The target here was a WYL domain-containing protein from a marine sediment metagenome; such domains are common in bacterial transcription regulators. All structures and all outcomes below were computed, not measured.

Target sequence: MKLYNIASSLILEVASRNDIMDGMHQRRIMELYYDDDEDPGGKGRRWIQMYCYGISKAGNDVVRVYQVGGDTKTIQPGWKLFRVDRMNNLRKLSGTFDESKPLFNPNGDKDMINIHYITQFDN

The site combined strand residues (R28 to E31, W47 to Q49, V68 to G70) with loops around I75 to P77 and R91 to P102. I29, W47, V68 and L93 offered greasy surface, while R91, E99 and K101 brought charge.

The binder was a 74-residue minibinder, and this was the working design at the outset:

Starting sequence: MKTLKEIAEELLEKHPEFRERLKETLKMSKKEAYEARKAMAEEVAEDEDEPPVALVAFQYEADRLARYYSEYNQ

In silico complex, binder last:
């Protein structure tokens, strides 16, 4: 149905800088729909912890995340680099994290030329 | 708002048998461990929108256990 296709395509809203900053400041567990053309399991929901937000060497706005789960057949859990323009319907879940994952770099990210924000931990 | 540590502690206090199940997931492949932990999260979730939080908490505890055993495992 043409109407159903139009409605389905309009439910995806790309994450804003404010959505990302708000989730990172609060160290919230986040849910989103990730539009990854190269994911063999297809596009789908992801559950993540956001760690570093900036600009990649290719010039894209990106977020370094630890993906804890989702509707994907790629390897998880693990570190991923998400393009912001592929992050849709970003929302906060009801939990926070107060400890960084192993291999977190609190000084930056080797794949970013500019850093907008790095998640802060109280220890 | 609860941290993952607090959520994991509450879940494992209510379901002490999950401690051994989580330890067993450390022996599995990454894919198998993820599916086992997802199943555990679905067992404790009271509605279909909450399993992600429980899953994240179990992943937190599994990571903690893996570090502990890598440092002190004989």
């Amino acid at each position: 149905m043409k109407l159903y296709n139009i409605a389905s395509s309009l439910i995806l809203e790309v994450a804003s800088r404010n959505d990302i900053m708000d989730g990172m400041h609060q160290r919230r567990i986040m849910e989103l729909y990730y539009d990854d053309d190269e994911d063999p399991g297809g596009k789908g929901r992801r559950w993540i912890q956001m760690y570093c937000y900036g600009i990649s060497k290719a010039g894209n706005d990106v977020v370094r995340v630890y993906q804890v789960g989702g509707d994907t057949k790629t390897i998880q859990p693990g570190w991923k680099l998400f393009r912001v323009d592929r992050m849709n319907n970003l929302r906060k879940l009801s939990g926070t994290f107060d400890e960084s994952k192993p291999l977190f770099n609190p000084n930056g990210d080797k794949d970013m030329i500019n850093i907008h924000y790095i998640t802060q931990f109280d220890n | 708002m609860k941290t993952l540590k607090e959520i994991a502690e509450e879940l494992l206090e209510k379901h002490p048998e999950f401690r051994e199940r989580l330890k067993e997931t450390l022996k599995m492949s990454k894919k198998e461990a993820y599916e086992a932990r997802k199943a555990m999260a679905e067992e404790v979730a009271e509605d279909e929108d909450e399993p992600p939080v429980a899953l994240v908490a179990f992943q937190y505890e599994a990571d903690r256990l893996a570090r502990y055993y890598s440092e002190y495992n004989q």

Its N-terminal end ran along the target's T96 loop. There the backbones of K2 and L4 H-bonded to T96, M1 packed against R28, S94 and T96, and L4 sat on I29 and F97. On helix 3, K30 packed on I75, while Y34 packed on G69 and Q76 and its side chain H-bonded to the backbone of G70. Helix 4 supplied P52 and L55 against W47, V53 against L93, V56 against I29 and V68, and Q59 against P77.

P51G changed the residue at the start of the binder's helix 4. The mutant was predicted to bind far worse. Neither P51 nor G51 had a steady target contact, so the effect was indirect: Y34 lost G69 and its H-bond to G70, and L4 lost F97. A new K5 salt bridge with E99 and an E50 H-bond to S94 did not make up for that. Glycine is more flexible than proline, which may have loosened this stretch.

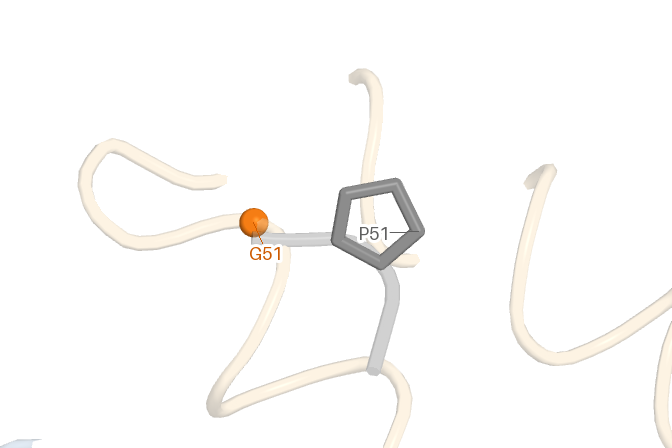
P51G, with the old side chain in gray and the new one in orange, the old binder laid onto the new pose; target residues would be blue, but none is close enough to be drawn. In every panel, a dashed line is a polar contact in that particular model; a bond that most other predictions lack is treated as absent in the text.

Y34R swapped the helix 3 tyrosine for arginine. It was predicted to impair binding. Y34 had packed on G69 and Q76 and H-bonded to G70's backbone; R34 held on to nothing steady, and the whole pose shifted, with V56 trading I29 for W47 and L4 losing F97. Arginine's charged, flexible chain was probably a poor stand-in for an aromatic ring here.

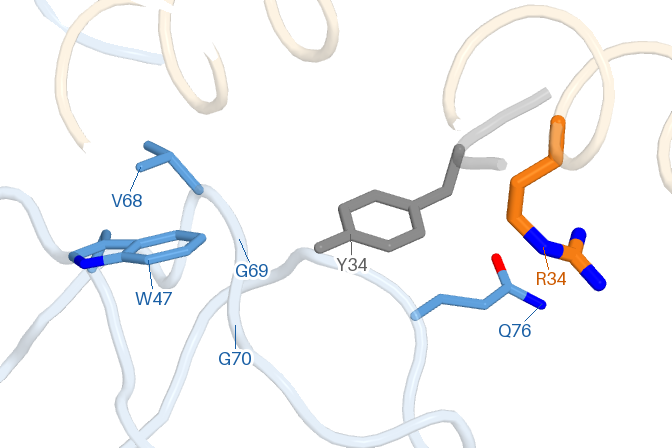
Y34R, with W47, V68, G69, G70 and Q76 of the target.

The next mutation, I7T, was on helix 1 near the target's G95. The modelled interaction got weaker. I7 had only grazed G95, and T7 did not reach it steadily. K30 picked up P77 and Q59's side chain gained an H-bond to the backbone of V68, yet the mutant still fell short of the working design. Threonine is more polar than isoleucine, so lost greasy surface is a possible reason, though the contacts hardly prove it.

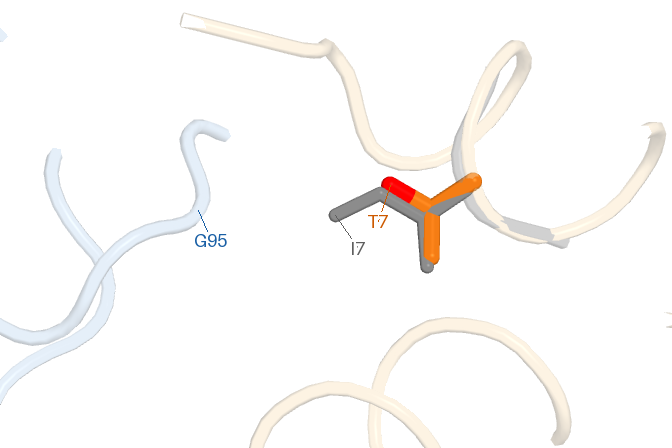
I7T, with G95 of the target.

D63H replaced an acid on helix 4, close to the target's K101. Predicted binding suffered again. D63 had been only marginally in touch with K101, H63 made no steady contact, and nothing else in the interface changed. Losing a negative charge near a lysine is a plausible cause.

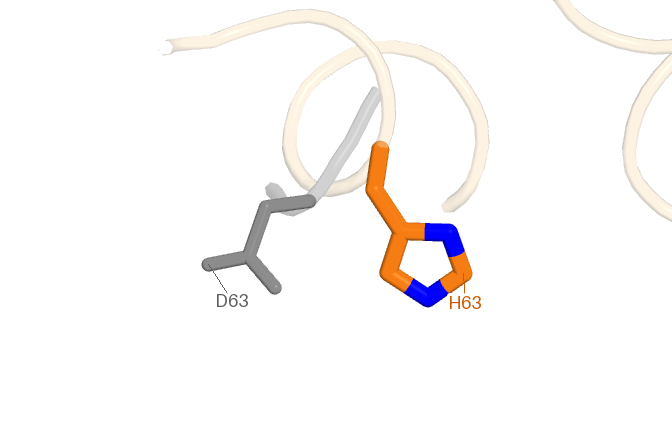
D63H, the old binder laid onto the new pose; no target residue is close enough to be drawn.

V53Y and Q59E came together, both on helix 4. The pair was predicted to impair binding, despite a richer set of contacts. Y53 kept L93, added S94 and G95, and H-bonded to both of those; E59 stayed on P77, and P51 now touched W47 and L93. The one loss was an H-bond from K2's backbone to T96. More contacts did not mean a better prediction, and nothing in them explains why.

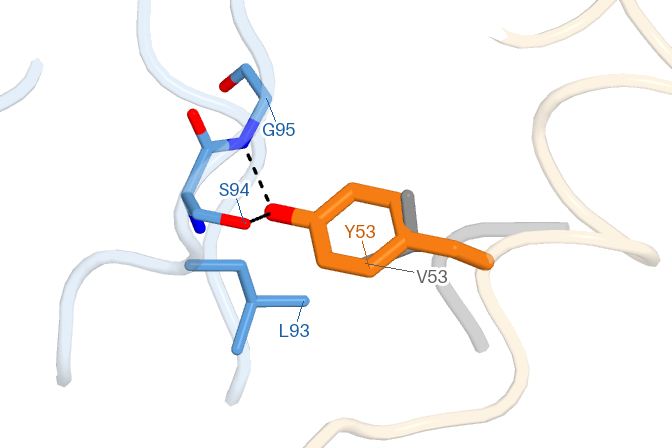
V53Y, with L93, S94 and G95 of the target.

The same two positions then took V53E with Q59R. This mutant was predicted to bind far worse. The model could not place either new side chain reliably, so there were no contacts to compare with V53 on L93 and Q59 on P77. A charged glutamate probably suits greasy L93 less well than valine does, but the two mutations can't be separated.

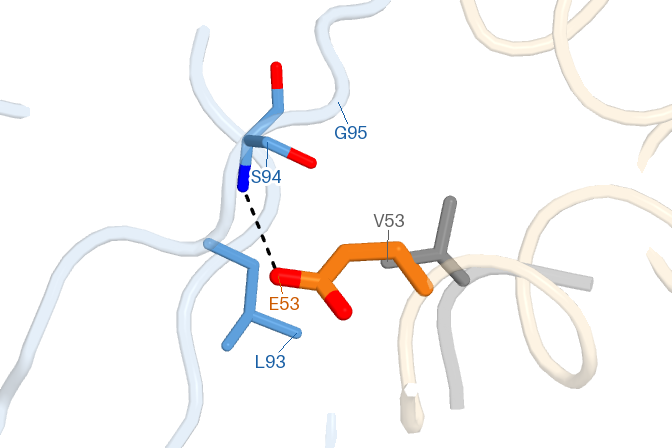
V53E, with L93, S94 and G95 of the target.

F18L was on helix 2, away from the target. It was predicted to improve binding, and L18 went into the working design. Neither side chain touched the target. Elsewhere, Y34 gained an H-bond to Q76, K30 reached P77 and P52 reached L93, while L55 let go of W47. Leucine is smaller than phenylalanine and may have fitted the binder's own packing better, but that is a guess.

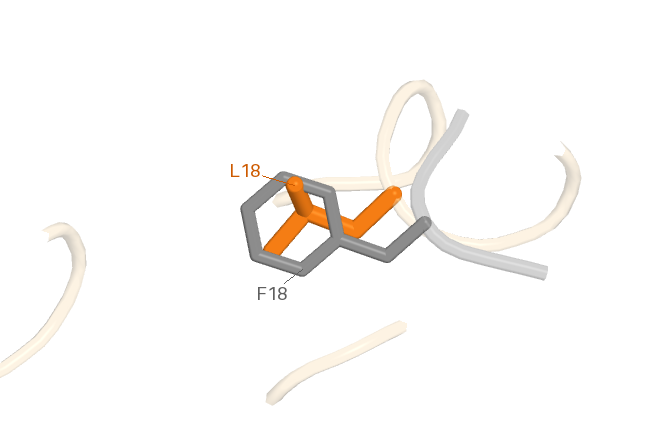
F18L; no target residue is close enough to be drawn.

V53A trimmed the helix 4 valine on its own. The computed outcome was a large loss of binding. V53 had packed on L93, whereas A53 came only marginally near S94. M1 lost T96, K2's backbone lost an H-bond to T96, and Q59 lost V68, with only L55 regaining W47. Alanine was probably too small to cover L93.

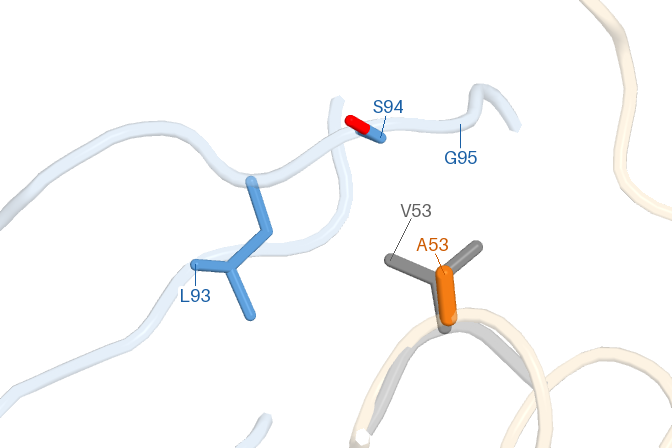
V53A, with L93, S94 and G95 of the target.

T3Y put a large aromatic residue in the N-terminal loop. The modelled interaction got much weaker. T3 had packed on D98; Y3 kept that and added T96, and L55 regained W47. The costs were an H-bond from K2's backbone to T96, K30's packing on I75 and Y34's H-bond to Q76. The bulk of tyrosine may have disturbed a closely fitted stretch.

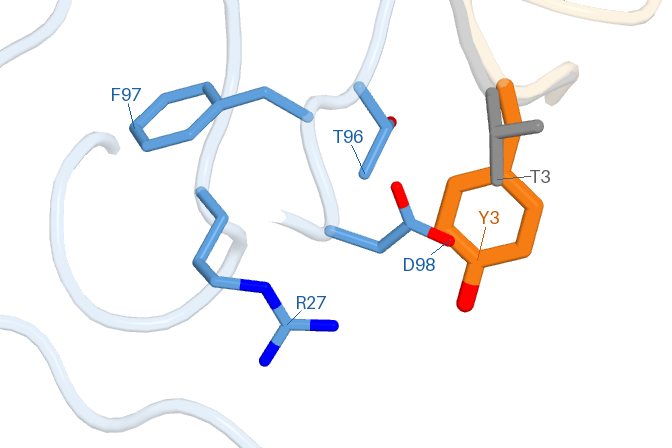
T3Y, with R27, T96, F97 and D98 of the target.

D49V and P52V were made together, in the loop before helix 4 and in the helix itself. This mutant was expected to bind less well than the working design. Position 49 had no steady contact before or after, and V52 packed on W47 and L93 just as P52 had. Only Y34's H-bond to Q76 was lost, which is thin evidence for a cause.

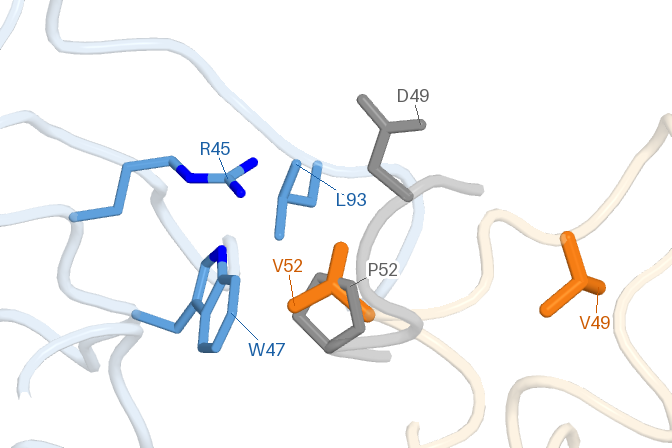
P52V and D49V, with R45, W47 and L93 of the target.

Y34N returned to helix 3 with a smaller polar residue. It was predicted to impair binding. N34 kept the H-bond to Q76 and packed on Q76 and P77, but it gave up G69 and the H-bond to G70's backbone. K38's side chain took over an H-bond to G70, E35 met K73 and L55 regained W47, while K30 lost I75 and Q59 lost V68. Asparagine has the polarity but not the ring, which may be what was missed.

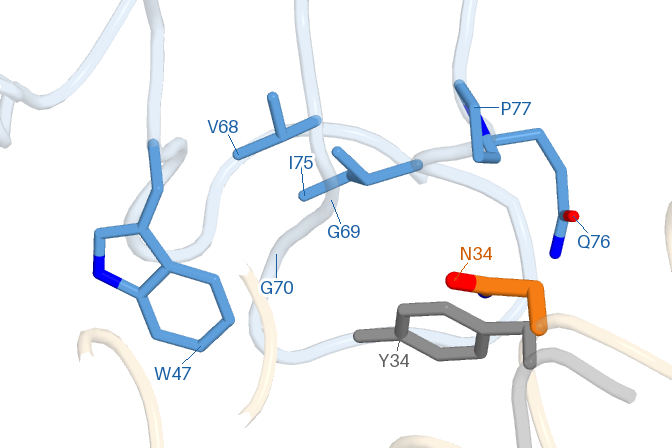
Y34N, with W47, V68, G69, G70, I75, Q76 and P77 of the target.

M1Y and E50K were paired, one at the N-terminus and one in the loop before helix 4. Together they were predicted to weaken binding. Y1 kept R28 and S94 but lost T96; neither E50 nor K50 had a steady contact, and Y34's H-bond to Q76 disappeared. The contacts don't show which mutation mattered more.

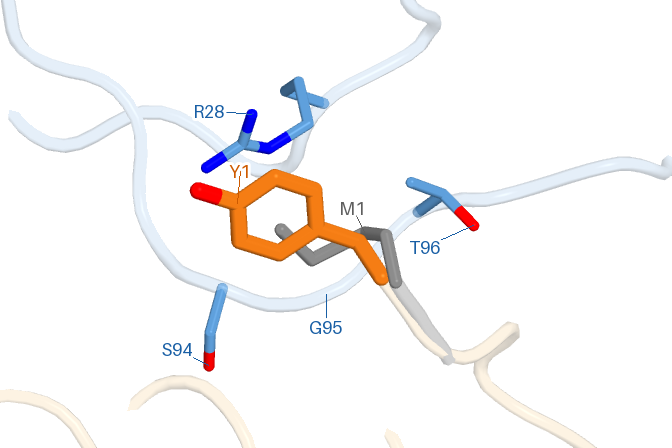
M1Y, with R28, S94, G95 and T96 of the target.

L4F on helix 1 was combined with Y60H on helix 4. The prediction was a large drop in binding. F4 kept I29 and the backbone H-bond with T96 but exchanged F97 for G95 and T96. H60 lost Y60's packing on E99 and came only loosely near K101. H-bonds from K2 to T96 and from Y34 to Q76 also went. Phenylalanine's different shape may have fitted poorly, but the blame can't be divided.

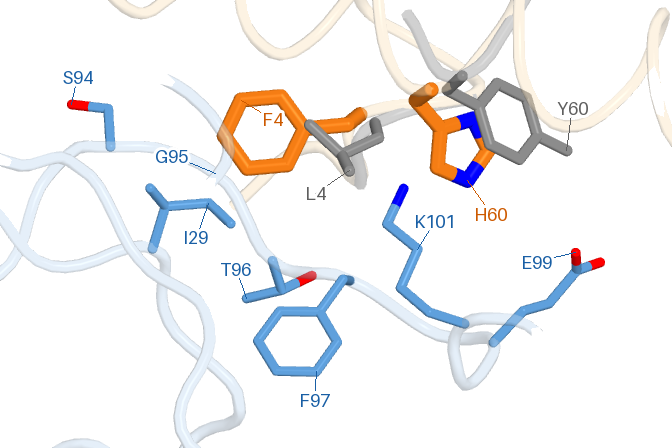
L4F and Y60H, with I29, S94, G95, T96, F97, E99 and K101 of the target.

E50D shortened an acid in the loop before helix 4. The mutant was predicted to improve binding and became the working design. E50 had made no steady contact; D50 formed a salt bridge with R91, packed on L93 and H-bonded to S94, and L55 was back on W47. The charge was the same, so the shorter side chain probably fitted this spot better.

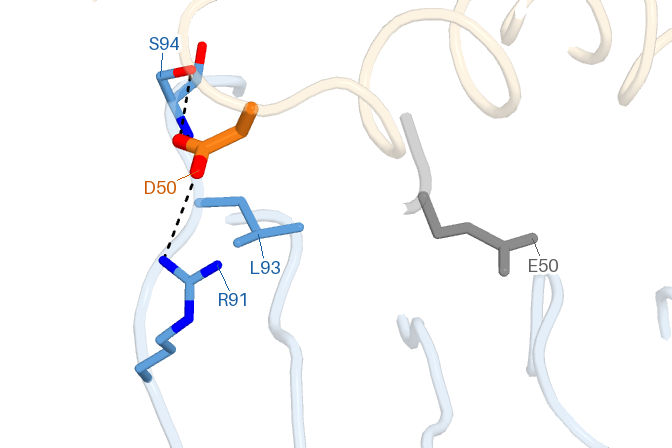
E50D, the old binder laid onto the new pose, with R91, L93 and S94 of the target.

K2R and V56F were introduced together, in the N-terminal loop and on helix 4. The modelled interaction got stronger, and both mutations were carried forward. R2 kept the backbone-to-backbone H-bond with T96 but lost K2's second one. F56 went well beyond V56's I29 and V68, also covering W47, I48, Q49 and L93. V53 lost L93 and Q59 lost V68. The larger aromatic surface is the likelier source of the gain, though K2R was never tested alone.

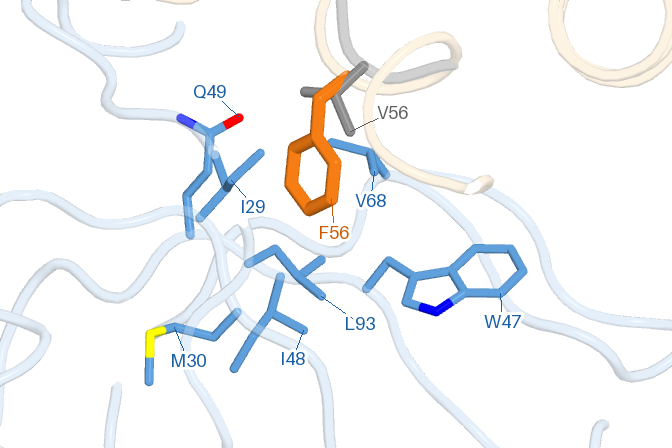
V56F, with I29, M30, W47, I48, Q49, V68 and L93 of the target.

Y34L tried a greasy residue without a ring or hydroxyl on helix 3. It was predicted to impair binding severely. Y34 had been packing on G69 and P77 and H-bonding to G70's backbone; L34 made no steady contact. M1 also lost G95, L55 lost W47 and F56 lost I48, while V53 regained L93. Leucine could not supply tyrosine's polar group, which probably counted.

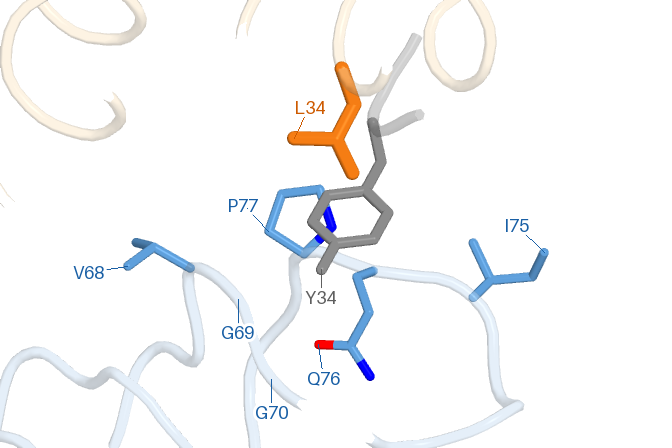
Y34L, with V68, G69, G70, I75, Q76 and P77 of the target.

The best design overall was therefore the one carrying K2R, F18L, E50D and V56F, predicted to bind far better than the start.

Final sequence: MRTLKEIAEELLEKHPELRERLKETLKMSKKEAYEARKAMAEEVAEDEDDPPVALFAFQYEADRLARYYSEYNQ

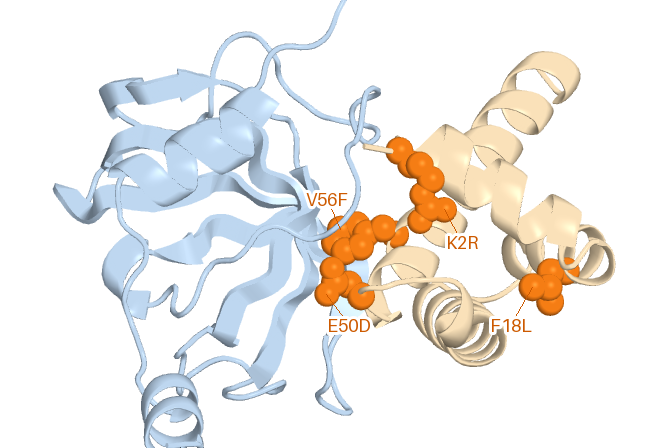
The whole final complex, target in pale blue and binder in pale orange, with the side chains that differ from the start as orange spheres.

So what did this target want, as far as the predictions go? They favored a broad greasy face on helix 4 over I29, W47, V68 and L93, probably with an aromatic at 56, and with P52 and L55 on W47. V53 seemed best left as valine: alanine alone did badly, and tyrosine and glutamate failed in pairs. They favored tyrosine at 34, where arginine, asparagine and leucine all lost out, so keep both its ring and its H-bond to G70. At 50 they favored a short acid facing R91 and S94. The charged end of the site called for matching partners: in the final model D63 paired with K101 and R67 with E99, with Y60 also on E99. The N-terminal stretch was best kept snug on the T96 loop, with T3 small; M1 and L4 are tentative keeps, since their replacements were tested only in pairs. Finally, avoid replacing P51 with glycine, and don't ignore residues away from the interface, as F18L showed.